Nanobody design against IS66 family transposase OrfD

This site on IS66 family transposase OrfD from Oleiphilus messinensis poses a mixed chemical problem. Its helices and loops present leucine, isoleucine, methionine and aromatic side chains alongside an asparagine and polar backbone groups. A binder has to cover the greasy surface while replacing the hydrogen bonds that the polar groups would otherwise make with water. Every statement about binding here rests on computed structures and outcomes, not on experiments.

The target sequence, possibly one domain of the protein: MADKKAYQEWKTKAEQVRQISSDKKLARWQKAHLAGKALMGIDLNGLQSKHRRKFLNTISQINRILANYQLDSFDDYQKISEDELSEIIRLLKALTPP

The starting nanobody: QVQLVESGGGLVQAGGSLRLSCAASGFTSDGANYAWYRQAPGKEREWVAAIYGGGSLIKYADSVKGRFTISRDNAKNTVYLQMNSLKPEDTAVYYCYVLYLEPYWGQGTQVTVSA

The two are predicted to dock like this:
């Protein structure tokens, strides 16, 4: 166990992602952006290497989707297709601690 | 939080070389997409080079192909832009750009190429 604080933070942030994803007041692009932002605060160096690798593989998949768009600011998430926003949200929701 | 610090800019004569660096912190660089942009006075910011997919996808603007090389050092969380055969039209503020779930911009470093 590398750092219990990092896993506790991940658990808290994963619950935030769940809450954001189900918030009826948010458009899908807002859900994707806010959920992604919630997960960015986690200290990945505090994770065991296998968990860090899984986390980074998922982030890389999302970044590959995002690279197809000219994103200068968070508002530019509105440029992303609804299908790709749904996939980003699915990937973010799947990032749960062990 | 994500922080980007560019360095390596300066004044150089045409035909010369500079190496720009972008030191990144607040994330593990393996998952990030990096790019360099530049903005000359009175002009729109333009894309220069990108290194995506953990280093496996590298692209350049036509105006810099063969002269500029983007690379990364994962151990240092640093991305580089090697600029060779510099021309006065390369004069600009150069910005580091990182896409890690959302876009991040550095503060920029001035490159001035004198005739």
């Amino acid at each position: 166990m590398a750092d219990k604080k990092a896993y506790q933070e991940w658990k808290t942030k994963a619950e935030q992602v769940r809450q954001i994803s189900s918030d009826k007041k948010l458009a899908r692009w807002q859900k994707a952006h806010l959920a992604g932002k919630a997960l960015m605060g986690i200290d990945l160096n505090g994770l065991q290497s296998k968990h860090r690798r899984k986390f980074l593989n998922t982030i890389s998949q999302i970044n590959r989707i995002l690279a197809n768009y000219q994103l200068d600011s968070f508002d530019d998430y509105q440029k992303i297709s609804e299908d790709e926003l749904s996939e980003i949200i699915r990937l973010l929701k799947a990032l749960t601690p062990p | 939080q994500v922080q980007l610090v560019e360095s390596g800019g300066g004044l150089v004569q045409a035909g010369g070389s500079l190496r720009l660096s972008c030191a990144a912190s607040g994330f593990t660089s393996d998952g990030a997409n990096y790019a360099w942009y530049r903005q000359a006075p009175g002009k729109e910011r333009e894309w220069v080079a990108a290194i995506y997919g953990g280093g496996s996808l590298i692209k350049y603007a036509d105006s810099v192909k063969g002269r500029f090389t983007i690379s990364r050092d994962n151990a240092k969380n640093t991305v580089y832009l090697q600029m060779n055969s510099l021309k006065p039209e390369d004069t600009a503020v150069y910005y580091c750009y990182v896409l890690y779930l959302e876009p991040y911009w550095g503060q920029g470093t001035q490159v001035t190429v004198s005739a």

Numbering is sequential along each chain and follows no antibody scheme. At the start, the binder's CDR3 lies across target residues including Met40, Ile59, Ile62 and Leu66, while CDR1 meets the target's Leu56 and Asn63, and CDR2 reaches its Ala67. Each design is made from the best one so far, called the parent, and compared with it.

If A32T, L99R, L101A and Y104R are introduced, predicted binding weakens sharply. No reliable pose emerges, so only the old contacts offer clues. Binder Leu99 and Tyr104 cover target Leu66 and Met40, and binder Leu101 sits against target Gly36, Ile59 and Ile62. Adding charge while removing hydrocarbon probably suits this surface poorly.

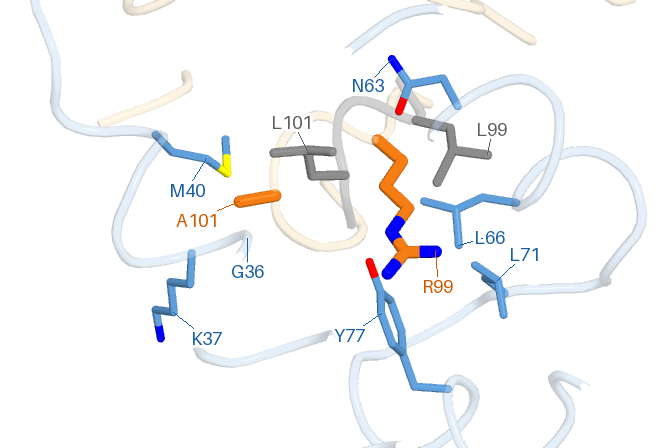
L101A and L99R overlaid on the parent's pose near target Gly36 and Leu66, with old side chains gray, new ones orange and target residues blue. In every panel, a dashed line is a polar contact in that particular model; the text counts only contacts that most of the models share.

G31Y with E102G seems to enhance predicted affinity, and this design becomes the parent. Binder Gly31 offers a backbone hydrogen bond to target Asn63, whereas its tyrosine replacement leans on target Leu56. Binder position 102 trades contact with target His33 for a backbone hydrogen bond to target Tyr77. Binder Pro103 and Tyr104 gain target Phe74, and binder Phe27 gains target Met40, although binder Asn33 and Tyr52 lose their contacts. Glycine may let CDR3 settle closer, but either mutation could be responsible.

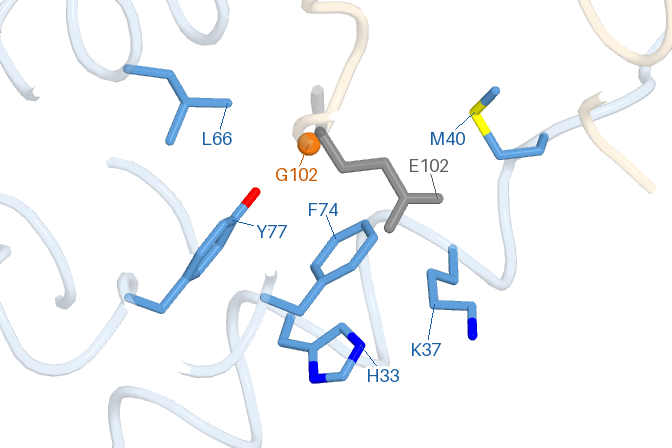
E102G with target His33, Phe74 and Tyr77.

The L99I, L101F variant is predicted to be a far worse binder than the parent, and it cannot be placed with confidence. In the parent, Leu99 covers target Leu66 and Ala67, and Leu101 fits among target Gly36, Met40, Ile59 and Ile62. Both replacements remain hydrophobic, which suggests that shape matters here.

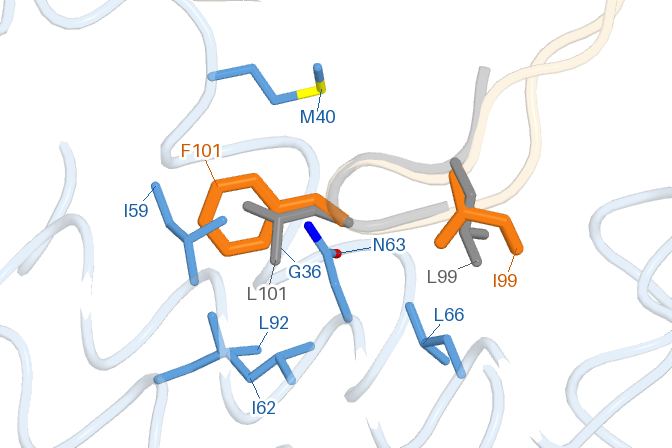
L101F and L99I with target Met40, Ile59, Ile62 and Leu66.

The G26Y, Y100F, L101S, P103T variant is expected to bind much worse. Its pose is uncertain. Serine would withdraw the binder's leucine from target Ile59 and Ile62, and threonine would replace the rigid proline lying along target Leu71 to Phe74. Either could hurt, and the other mutations may contribute.

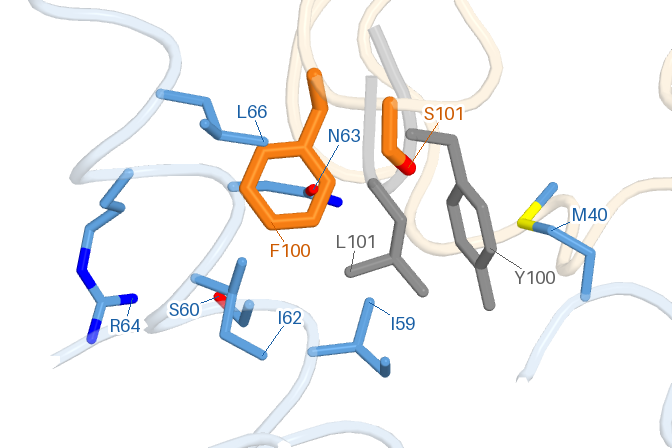
L101S and Y100F overlaid on the parent's pose near target Met40, Ile59 and Ile62.

If T28L, Y97W, L101F and P103S are introduced, computed binding falls steeply, with no dependable pose. Binder Thr28 rests on target Leu44 in the parent, and binder Tyr97 hydrogen-bonds to the backbone of target Leu71. Tryptophan probably cannot reproduce that bond, while phenylalanine may crowd the space that binder Leu101 occupies.

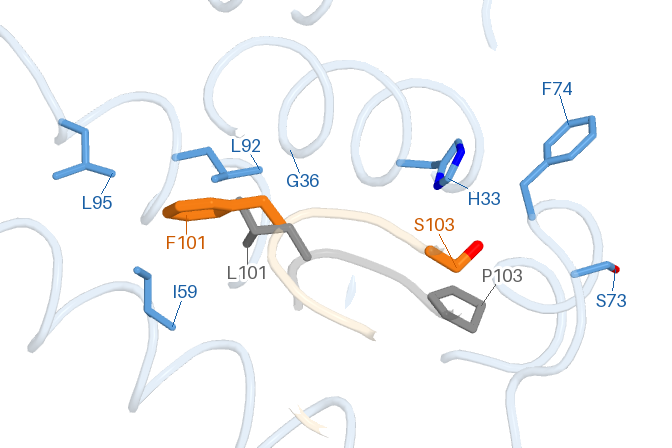
L101F and P103S with target Gly36, Ile59, Ser73 and Phe74.

Together, N33F, Y97N, L99V and L101A seem to diminish predicted affinity greatly. The complex is left unresolved. All the CDR3 replacements are shorter than the originals, so they plausibly fall short of the target's Leu71 backbone and the nonpolar face around its Ile62 and Leu66.

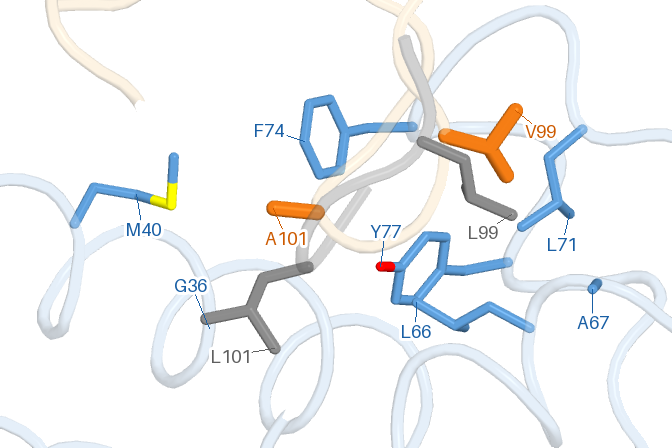
L101A and L99V overlaid on the parent's pose near target Gly36, Leu66 and Ala67.

Against this target, the T28L, Y104F variant is computed to be a worse binder than the parent. Binder Leu28 only grazes target Leu44 and Asn45, whereas threonine sits against that leucine. Binder Phe104 keeps target Phe74 and adds target Met40, but binder Tyr100 loses that same methionine. The added hydrophobicity appears to shuffle contacts without improving the fit.

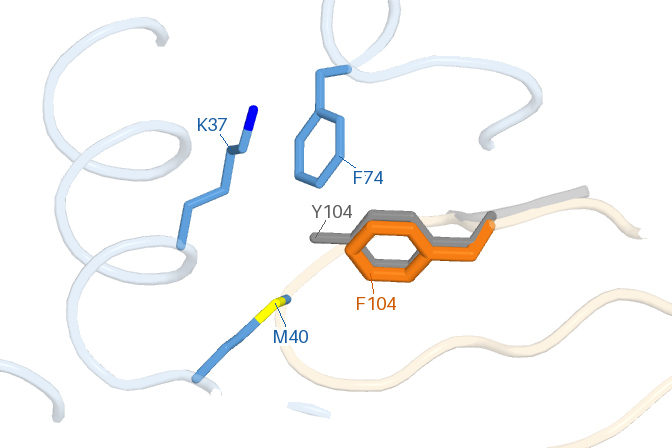
Y104F with target Lys37, Met40 and Phe74.

The D30E, A32G variant is predicted to bind better and becomes the parent. Neither position holds a lasting contact before or after, so the effect is probably indirect, perhaps a change in CDR1 shape. Binder Thr28 moves from target Leu44 to Leu56, and binder Tyr52 regains target Ala67. Meanwhile, binder Phe27 eases away from target Met40, and binder Leu101 from target Gly36.

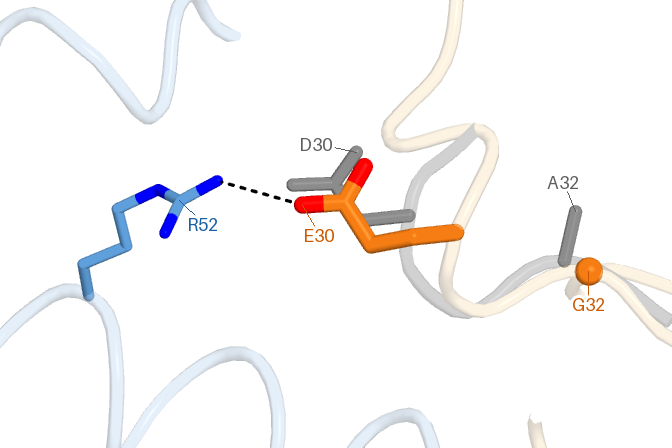
D30E and A32G with target Arg52.

If T28V, Y31M, L101Y and Y104L are introduced, binding is expected to weaken severely. No trustworthy pose is found. In the parent, Thr28 and Tyr31 share target Leu56, and Tyr104 meets target Phe74. Besides altering those contacts, the design brings a large ring with a hydroxyl to binder Leu101's nonpolar site, a likely mismatch.

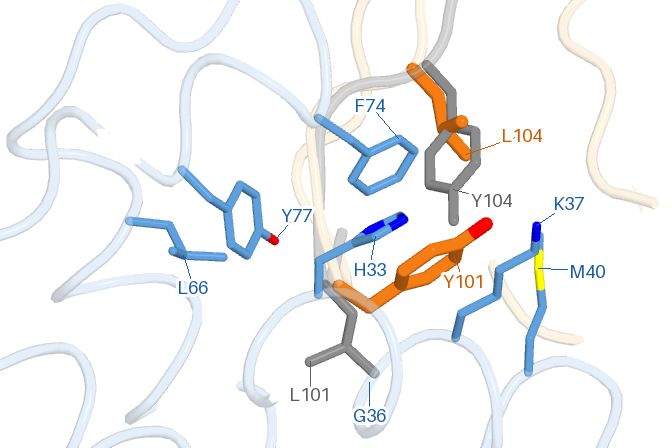
L101Y and Y104L with target Gly36, Met40, Phe74 and Tyr77.

G53A with G54D appears to cut computed affinity sharply. These CDR2 positions have no stable contact with the target in either form, and the only gain is binder Leu101 meeting target Gly36. The contacts do not explain the result.

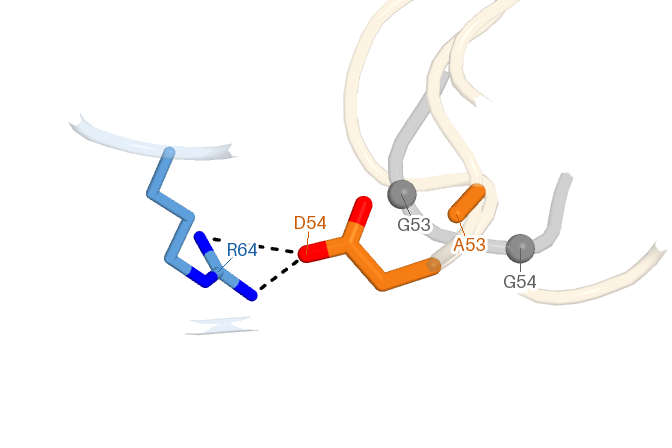
G54D and G53A with target Arg64.

The T28S, Y31G variant is modelled as a worse binder than the parent. Binder Ser28 leaves target Leu56 for Leu44 and hydrogen-bonds to its backbone, and binder Phe27 regains target Met40. Binder Gly31 keeps the backbone bond to target Asn63 that tyrosine makes in this parent, but has no ring to cover target Leu56. Binder Gly102 also loses its bond to target Tyr77. The losses apparently outweigh the gains.

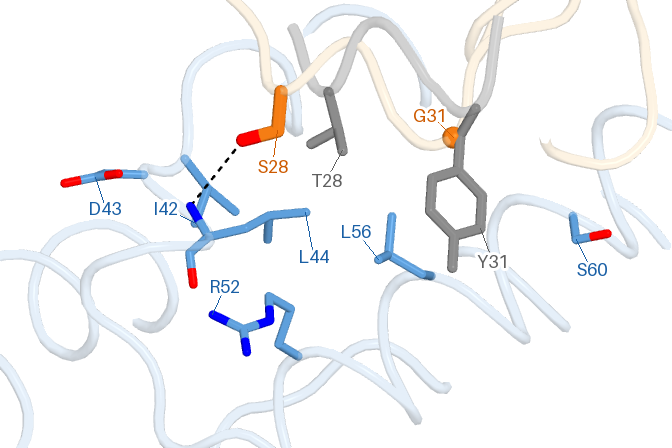
T28S and Y31G with target Leu44 and Leu56.

The T28I, Y31G variant is predicted to bind worse. Binder Ile28 spans target Leu44 and Leu56, and binder Phe27, Glu30 and Leu101 all gain contacts, so a wider footprint is no guarantee of improvement. This design shares the removal of binder Tyr31 with the previous one, which suggests that the ring on target Leu56 is hard to replace.

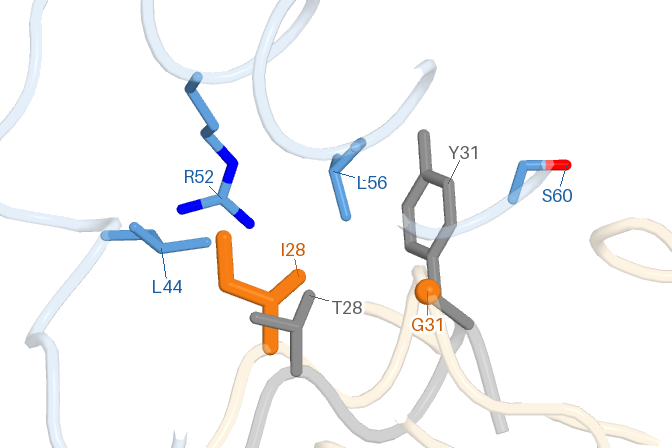
Y31G and T28I with target Leu44, Arg52 and Leu56.

If Y31D and Y100E are introduced, modelled binding weakens greatly. Binder Asp31 hydrogen-bonds to target Ser60, but both it and binder Thr28 are now off target Leu56. Binder Glu100 merely brushes target Met40 and Ile59, which the tyrosine covers. Carboxylates are costly to strip of water and are probably poor substitutes for rings on these nonpolar patches.

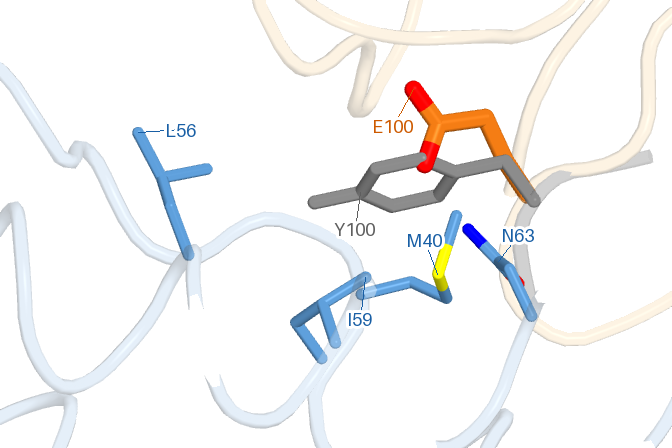
Y100E with target Met40, Ile59 and Asn63.

F27W with P103R seems to lower predicted affinity by a wide margin, leaving no credible pose. Binder Phe27 only skims target Met40 in the parent, whereas binder Pro103 nestles against target Leu71, Asp72, Ser73 and Phe74. A long, flexible arginine may be unable to mimic that compact ring, though the bulkier tryptophan could also interfere.

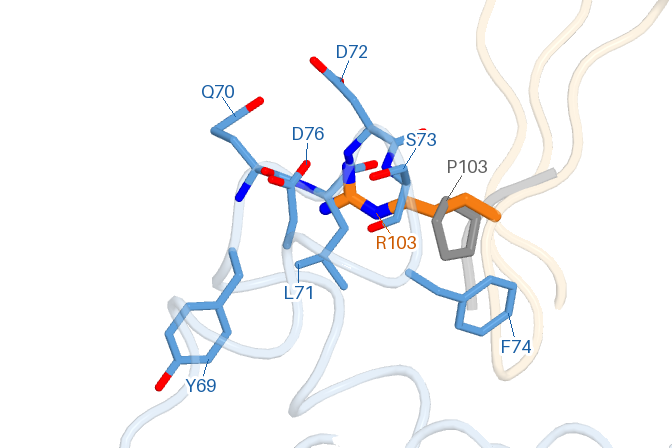
P103R overlaid on the parent's pose near target Leu71, Asp72, Ser73 and Phe74.

The T28P, G53A, G54D, L57S variant is predicted to be a better binder than the parent and takes its place. Binder Pro28 touches both target Leu44 and Leu56, where threonine reaches only the latter, and it may stiffen CDR1. The mutated CDR2 residues form no lasting contacts, and binder Tyr52 loses target Ala67. Since G53A and G54D by themselves fare badly on the same parent, the recovery points to T28P, L57S or both. Only the proline has a direct contact to support its case.

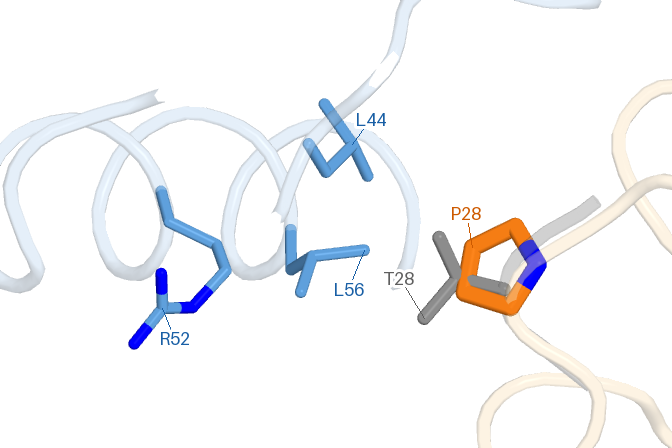
T28P with target Leu44, Arg52 and Leu56.

The F27Y, L101H variant is computed to bind far worse, and its placement is unreliable. Binder Phe27 is peripheral in the parent, so suspicion falls on the histidine. Its polar ring would replace a leucine surrounded by target Met40, Ile59 and Ile62, whose side chains offer little hydrogen bonding.

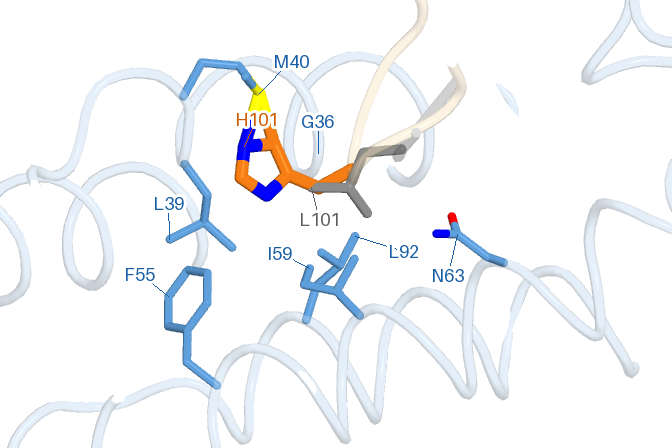
L101H with target Gly36, Met40, Ile59 and Asn63.

If Y31A and I58T are introduced, predicted binding weakens. Binder Ala31 scarcely reaches target Leu56, while binder position 58 has no steady partner either way. Binder Leu101 recovers a backbone hydrogen bond to target Tyr77, but this apparently does not make up for the missing ring.

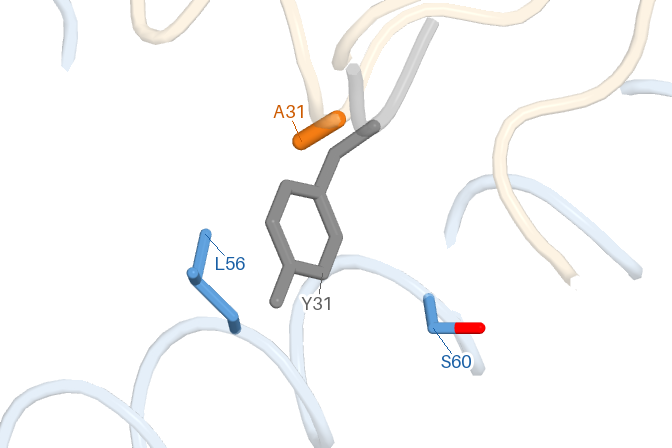
Y31A with target Leu56 and Ser60.

L99Y with Y100S seems to diminish computed affinity drastically. No convincing complex results. Tyrosine may be too large where the binder's leucine meets target Leu66 and Ala67, and serine is probably too small to shield target Met40 and Ile59.

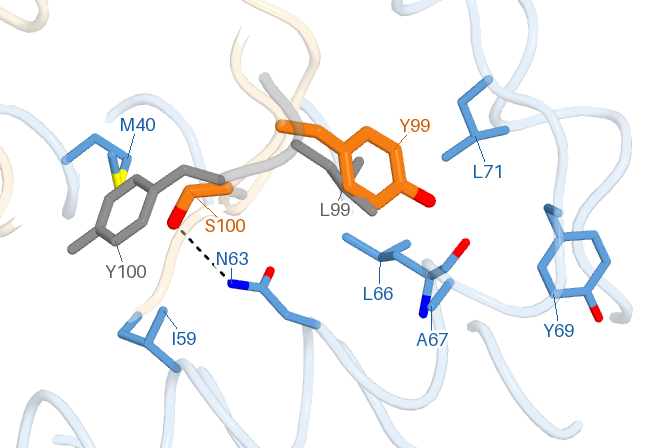
L99Y and Y100S with target Met40, Ile59, Leu66 and Ala67.

The F27H, P28L, Y97P, G102L variant is expected to be a much poorer binder than the parent, and it has no well-defined pose. Proline at binder position 97 removes the hydroxyl available to the target's Leu71 backbone and may distort the base of CDR3. Leucine at binder position 102 could obstruct the close approach to target Tyr77. These effects cannot be separated from the CDR1 changes.

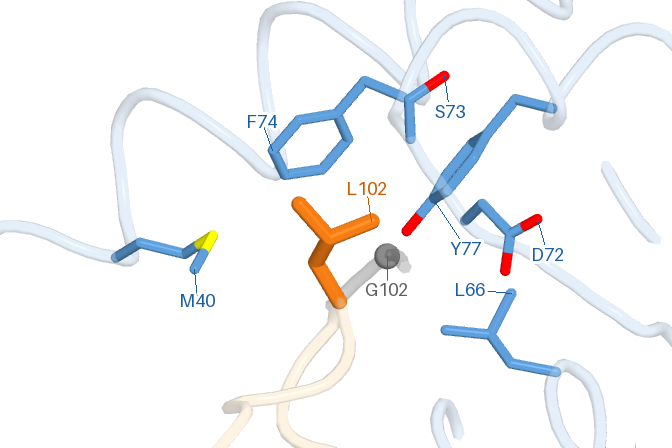
G102L with target Leu66, Phe74 and Tyr77.

The best design overall carries G31Y and E102G, then D30E and A32G, then T28P, G53A, G54D and L57S. It is predicted to bind far better than the start, and its interface is modelled with confidence.

Its sequence: QVQLVESGGGLVQAGGSLRLSCAASGFPSEYGNYAWYRQAPGKEREWVAAIYADGSSIKYADSVKGRFTISRDNAKNTVYLQMNSLKPEDTAVYYCYVLYLGPYWGQGTQVTVSA

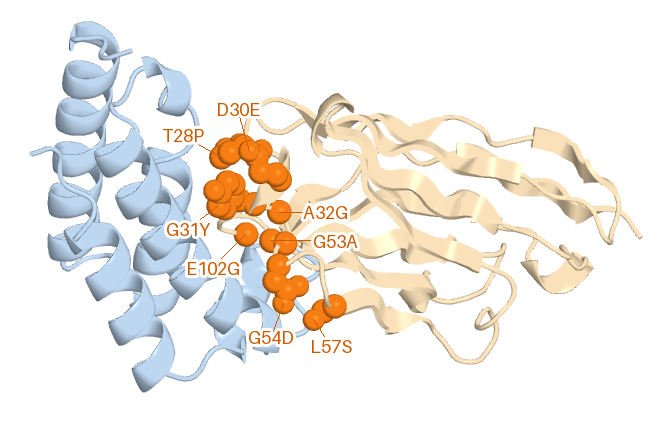
The whole final complex, with the target pale blue, the binder pale orange and side chains that differ from the start as orange spheres.

The predictions favor a closely fitted, largely nonpolar CDR3. Binder Leu101 sits among target Met40, Ile59 and Ile62, with its backbone bonded to target Asn63. Every design that replaces it, whether with a smaller, aromatic or polar residue, fares far worse, although none changes it alone. Around it, the favored arrangement has binder Leu99 on target Leu66 and Ala67, binder Tyr100 over target Met40 and Ile59, compact binder Pro103 along target Leu71 to Phe74, and binder Tyr104 on target Phe74. Hydrogen bonds complete the fit, running from binder Tyr97 and framework Trp105 to the backbones of target Leu71 and Asp72, and from the backbone of binder Gly102 to target Tyr77.

In CDR1, the predictions favor an aromatic Tyr31 on target Leu56 and, more tentatively, Pro28 bridging target Leu44 and Leu56. They argue against shrinking binder position 31, placing charge on the nonpolar patches, or resizing the CDR3 leucines, even with other hydrophobic residues. Loop positions outside the interface also deserve care, because mutations there can move predicted binding in either direction.